Side chain substitutions in an antibody designed against a zinc ribbon protein

The starting design is an antibody Fv, a pair of heavy and light variable domains, and the modelling finds no settled way for it to sit on its target, a putative zinc ribbon domain-containing protein. Every structure and outcome here comes from a computer prediction, with nothing measured at the bench.

The target sequence: MEKICQSCGMPMHTTDLMGIDANGYKNEDYCIYCYEEGEFIQDCTMEEMIEHCADFVDEFNKEKTEPITRDQAIALMEAQFPTLKRWR

The starting antibody: VH: EVQLVESGAEVKKPGSSVKVSCKASGDTSNKYIISWVRQAPGQGLEWMGGILPVAGDDNYAQKFQGRVTITADESTSTAYMELSSLRSEDTAVYYCARKRRRQEGETRSVHALAVWGQGTTVTVSS VL: QSALTQPASVSGSLGQSVTISCTGSSRYISDSNKVSWYQQHPGKAPNLMIYDSTRLSGVSNRFSGSKSGNTASLTISGLQAEDEADYYCSSSGFRSPYVFGGGTKLTVL

This is the structural model for those sequences.
Amino acid sequence: MEKICQSCGMPMHTTDLMGIDANGYKNEDYCIYCYEEGEFIQDCTMEEMIEHCADFVDEFNKEKTEPITRDQAIALMEAQFPTLKRWR
Amino acid sequence: EVQLVESGAEVKKPGSSVKVSCKASGDTSNKYIISWVRQAPGQGLEWMGGILPVAGDDNYAQKFQGRVTITADESTSTAYMELSSLRSEDTAVYYCARKRRRQEGETRSVHALAVWGQGTTVTVSS
Amino acid sequence: QSALTQPASVSGSLGQSVTISCTGSSRYISDSNKVSWYQQHPGKAPNLMIYDSTRLSGVSNRFSGSKSGNTASLTISGLQAEDEADYYCSSSGFRSPYVFGGGTKLTVL
Repeated sequence: MEKICQSCGMPMHTTDLMGIDANGYKNEDYCIYCYEEGEFIQDCTMEEMIEHCADFVDEFNKEKTEPITRDQAIALMEAQFPTLKRWR
Repeated sequence: EVQLVESGAEVKKPGSSVKVSCKASGDTSNKYIISWVRQAPGQGLEWMGGILPVAGDDNYAQKFQGRVTITADESTSTAYMELSSLRSEDTAVYYCARKRRRQEGETRSVHALAVWGQGTTVTVSS
Repeated sequence: QSALTQPASVSGSLGQSVTISCTGSSRYISDSNKVSWYQQHPGKAPNLMIYDSTRLSGVSNRFSGSKSGNTASLTISGLQAEDEADYYCSSSGFRSPYVFGGGTKLTVL
């Protein structure tokens, strides 16, 4: 099963997308965009993270045959993010 | 400990393209985003986009979407920024920039552009 | 508008203090966001001075950063001639890491 980032919800289909903990090992819970040297890069609320990720929906949609709107992305993340380890 | 060295100045005609390189040396890493920032004469800093080399994941500011292509060659630790359909307004200095590894004694990582290339002047004139 | 608003210029006399402001919406400047400050002398690349309230190595303690509400501030005390430069604030974003303020020219009188 593909791992997803427990902070931003992005799929981590290779270990190169995994974040790095304080001792230099790859972290399987958080992606490289969220987690570096054992700490979160963004000290934000869940709501701020959702808004931040929603600003990049156009980049997300580049590879999609069925693109979603910003509001649709927000709704999906509002359902998903409370289940992620960082936001529980 | 990382150094970024950019390619030399370019003089271009309107309608052409320019490709600027940014070679990393020292503490190179494919896990940090390489950003491109430009500055027109007498103007402020403007983020154009960046690439995460390990994933090939490129991202662009809306203003430049469709005209800028950012790529990376991990074998040479070199990133590239190509700007097409050049206009006189594209006359600027083009910087590459990256964050640096957390240094001993720091209580937290610095998530900002700590390392900059020397800048590449691109002049677009007829 | 710029997402981050800075005054176009500020001035101060040698030995005095100045403060440069950077204001943005909660998306860019909030209790959770980190604001960075860059100094740029003419003909040079920008130089990162401050991340949040932390000075980078080699940066004089005359430079300090603070944040309150939706405004970040760079304060330079004991002004010296070499402080005359352009100053930029920046907010770090997710996967699109940087939005810059329009810049502030500091003139030392």

Residues are numbered sequentially along each chain, without an antibody numbering scheme. Each mutant is compared with the template, the best design so far.

The first mutant is heavy D57L, in CDR-H2, and there is reason to expect that it weakens binding. A negatively charged aspartate gives way to a hydrophobic leucine of similar size, whose side chain cannot form hydrogen bonds. That polar capacity may matter, but neither version is placed reliably enough to tell.

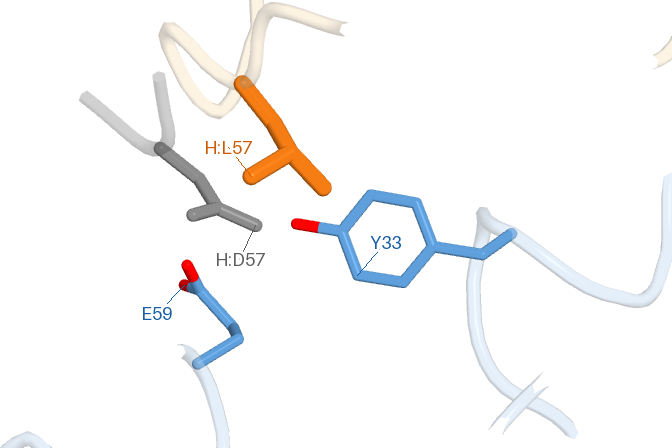
Heavy D57L near target Tyr33 and Glu59, with the old side chain in gray, the new one in orange and target residues in blue. These views use one predicted model apiece and draw its polar contacts as dashes; the text follows the consensus of the predictions, so the two can differ.

Following heavy A55W, in the same loop, the antibody is predicted to bind less tightly. Tryptophan puts a large double ring where alanine has only a methyl group. Crowding is conceivable, though the complex remains too uncertain to show it.

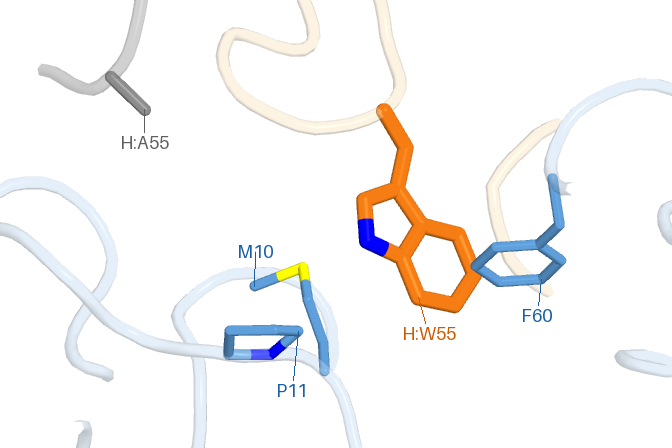
Heavy A55W near target Met10, Pro11 and Phe60, with the old binder laid onto the new pose.

The light R27S mutant, in CDR-L1, is modelled as a weaker binder than the template. Serine has neither the reach nor the positive charge of arginine. No contacts can be trusted here, but losing that charge could be costly against a target so rich in aspartate and glutamate.

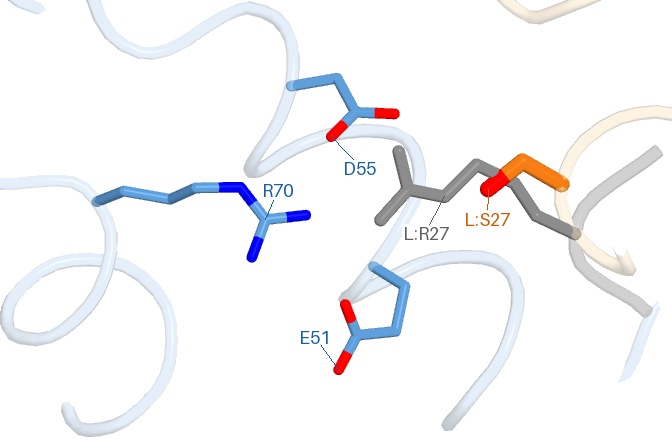
Light R27S with target Glu51, Asp55 and Arg70.

Relative to the template, heavy K31L in CDR-H1 is expected to bind worse. This also removes a positive charge, exchanging flexible lysine for a branched hydrocarbon. The antibody still has no definite position, so no particular contact accounts for the drop.

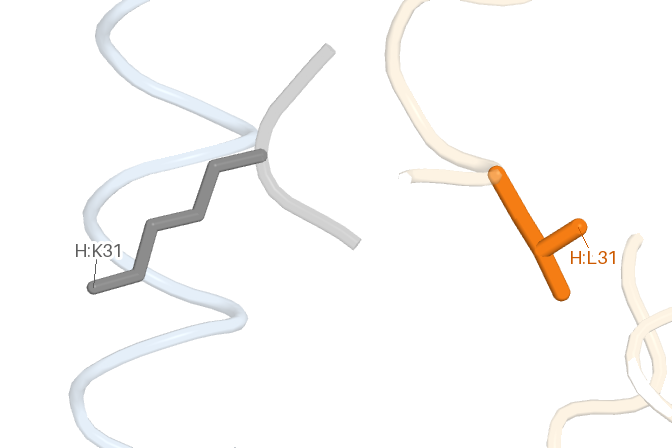
Heavy K31L, with the old binder laid onto the new pose and no target residue near enough to draw.

With light S92G, in CDR-L3, computed binding trails that of the template. Glycine removes a small polar side chain and gives the backbone more freedom. A looser loop might be harder to hold in a binding shape, although there are no dependable contacts to check this against.

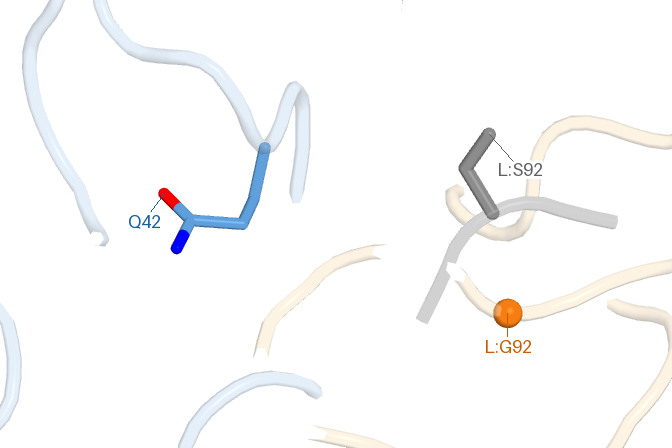
Light S92G beside target Gln42.

Back in CDR-L1, light R27Y sends predicted binding down. Tyrosine keeps the bulk that serine gives up, yet both fall short of arginine. Placement is again uncertain, but the two mutants together suggest that charge matters more than size at this position.

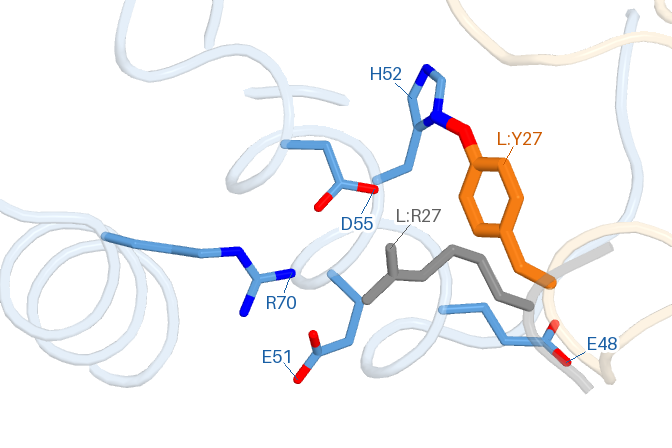
Light R27Y with target Glu48, Glu51, His52, Asp55 and Arg70.

For light R95D, in CDR-L3, there is reason to expect weaker binding. The substitution shortens the side chain and turns its charge from positive to negative. Repulsion from the acidic target is a reasonable guess, with no reliable structure to confirm it.

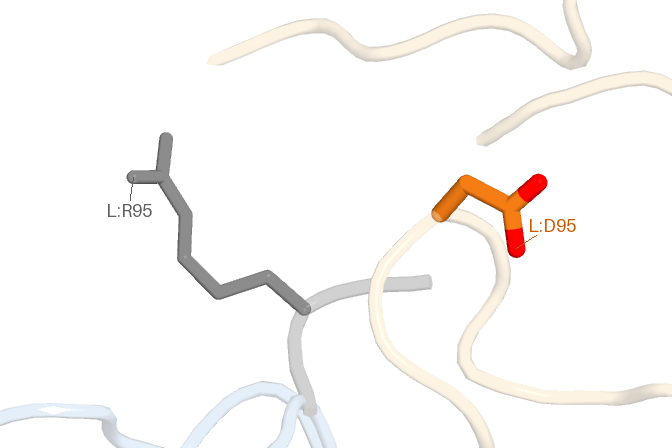
Light R95D, with the old binder overlaid on the new pose and no target residue within drawing range.

After heavy K99M, at the base of CDR-H3, the antibody is predicted to hold the target less tightly. Methionine is long and flexible like lysine, but neutral. The chemistry therefore points toward the missing charge, though the interface stays unresolved.

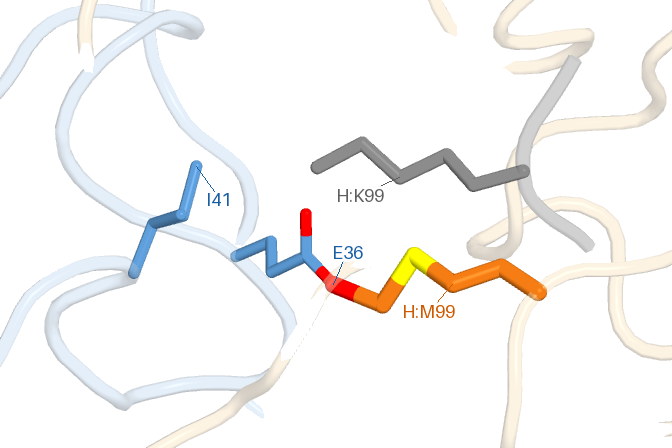
Heavy K99M with target Glu36 and Ile41.

The light F94L mutant, in CDR-L3, is about level with the template in predicted binding. It does take up a definite position, with leucine resting against target His52, Cys53 and Phe56. This stretch of helix appears to accept a hydrophobic side chain, but the clearer placement brings no overall advantage, and the starting design remains the template.

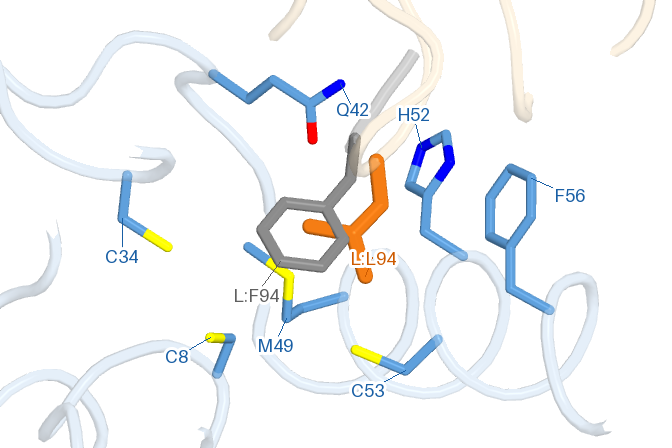
Light F94L among target Cys8, Cys34, Gln42, Met49, His52, Cys53 and Phe56.

At the same position, light F94D is expected to bind worse than the template. Unlike leucine, aspartate leaves the complex unsettled. Burying a carboxylate means stripping away its water, so it is probably a poor match for the largely nonpolar patch that leucine touches.

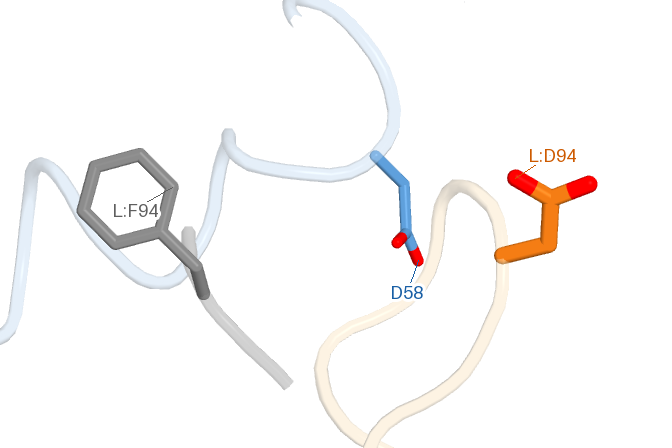
Light F94D near target Asp58, with the old binder laid onto the new pose.

With heavy K31R, in CDR-H1, predicted binding far surpasses that of the template. The lysine version has no clear placement, whereas arginine hydrogen bonds to the backbone of target Asp16 and Met18 and lies against Ile20 and Ile32. Both side chains are positive, so charge alone cannot explain the gain. Arginine's longer reach and flat, branched tip probably let it engage several backbone oxygens at once, which lysine does less readily and a leucine side chain cannot do at all. The like charge of nearby target Lys26 seems tolerable. This mutant becomes the template.

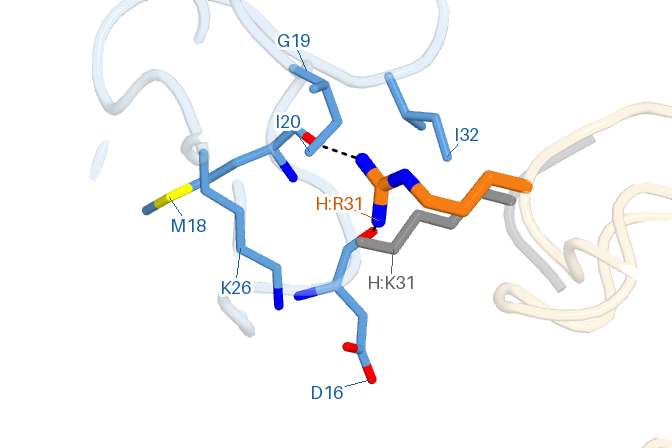
Heavy K31R with target Asp16, Met18, Gly19, Ile20, Lys26 and Ile32.

When heavy R102N is added in CDR-H3, computed binding falls sharply. In the template, heavy Arg102 makes a salt bridge with target Glu39 and a backbone hydrogen bond to Glu37. The shorter, neutral asparagine cannot keep the salt bridge, and the antibody loses its defined position altogether. This acidic target loop looks like an important anchor.

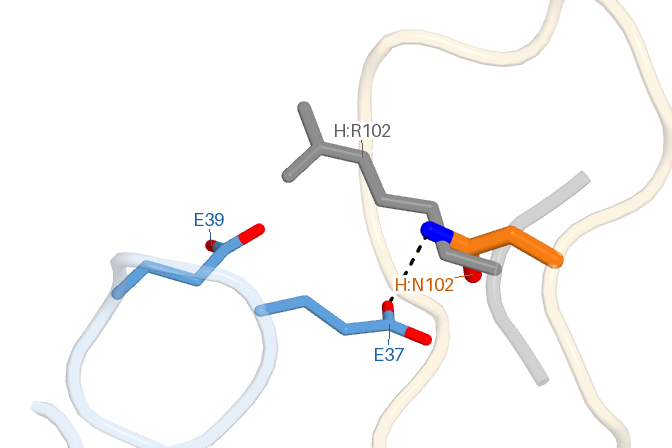
Heavy R102N with target Glu37 and Glu39.

There is reason to expect that light D31K, in CDR-L1, makes binding much weaker. Light Asp31 has no consistent contact with the target, yet with lysine there the whole arrangement becomes uncertain. The contacts do not explain this, although an effect on the loop's own shape is possible. Adding positive charge is evidently no general recipe, even against an acidic target.

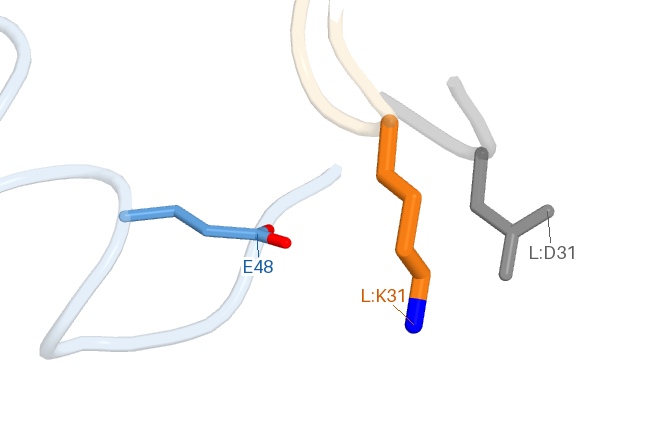
Light D31K near target Glu48.

Following light F94Y, the antibody is predicted to bind more tightly. In the template, this CDR-L3 phenylalanine nestles against target Cys8, Tyr33, Cys34, Met49 and His52. Tyrosine gives up Cys34, keeps the others and also reaches Cys53 and Phe56. Its added hydroxyl shows no hydrogen bond to the target, so the benefit may come from how the ring fits against the helix. The substitution joins heavy K31R in the template.

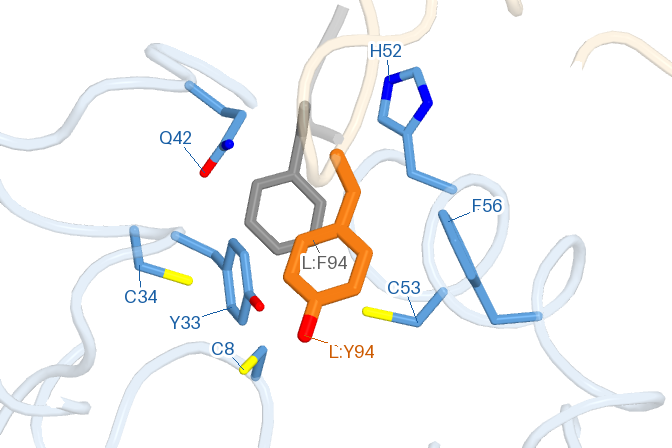
Light F94Y among target Cys8, Tyr33, Cys34, Gln42, His52, Cys53 and Phe56.

Next door, the light G93R mutant is modelled as a stronger binder than the template. Glycine only grazes target Gln42 and His52. Arginine forms salt bridges with target Glu51 and Asp55, hydrogen bonds to the backbone of Glu51 and leans on His52. Elsewhere, light Arg27 gains a salt bridge with target Glu51 and light Tyr94 gains a backbone hydrogen bond to target His52, while light Lys34 loses its salt bridge with target Asp43. The new links to the acidic helix apparently outweigh both that loss and the nearby positive charge of target Arg70. The substitution is kept.

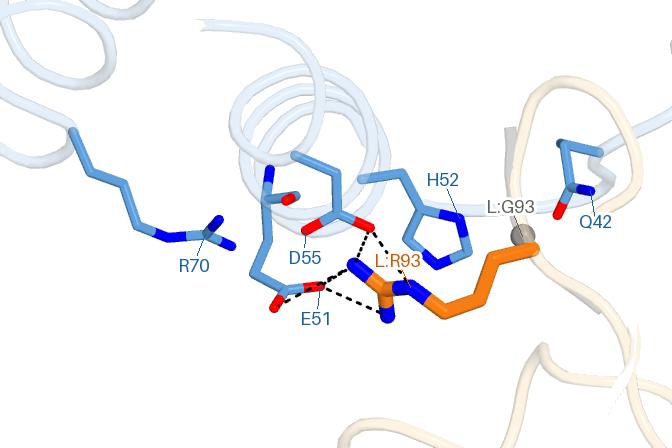
Light G93R with target Gln42, Glu51, His52, Asp55 and Arg70.

The best design of the series combines heavy K31R, light F94Y and light G93R. It has a confidently modelled interface and is predicted to bind far better than the start.

Its sequence: VH: EVQLVESGAEVKKPGSSVKVSCKASGDTSNRYIISWVRQAPGQGLEWMGGILPVAGDDNYAQKFQGRVTITADESTSTAYMELSSLRSEDTAVYYCARKRRRQEGETRSVHALAVWGQGTTVTVSS VL: QSALTQPASVSGSLGQSVTISCTGSSRYISDSNKVSWYQQHPGKAPNLMIYDSTRLSGVSNRFSGSKSGNTASLTISGLQAEDEADYYCSSSRYRSPYVFGGGTKLTVL

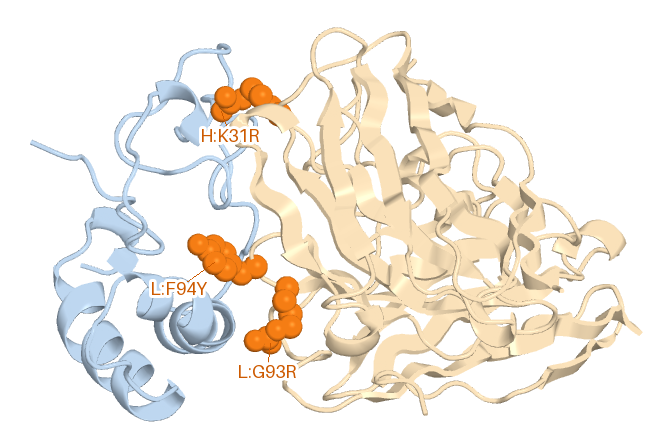
The whole final complex, with the target in pale blue, the binder in pale orange and the side chains that differ from the start as orange spheres.

Against this target, the predictions favor long, positive side chains placed where they can meet specific acidic partners. In the final model, light Arg27 and Arg93 pair with target Glu51 and Asp55, and light Arg95 pairs with target Glu59. Heavy Lys99, Arg102 and Arg108 meet target Glu36, Glu39 and Asp43, respectively. These pairings may explain why the substitutions at light 27, light 95 and heavy 99 fare poorly, even though those mutants yield no clear structure.

Charge works alongside shape and hydrogen bonding. Heavy 31 favors arginine over lysine or leucine, probably for its fit to the target backbone at Asp16 and Met18. Light 94 suits a side chain that can pack among target Tyr33, Met49, His52 and Phe56, with tyrosine preferred to phenylalanine. Heavy 57 does better with aspartate than leucine, perhaps because it hydrogen bonds to target Tyr33.

The predictions argue against removing the paired positive charges, putting an acid at light 94 or 95, or introducing tryptophan at heavy 55 or glycine at light 92. They also favor keeping aspartate over lysine at light 31, a reminder that a residue can matter without a steady contact of its own.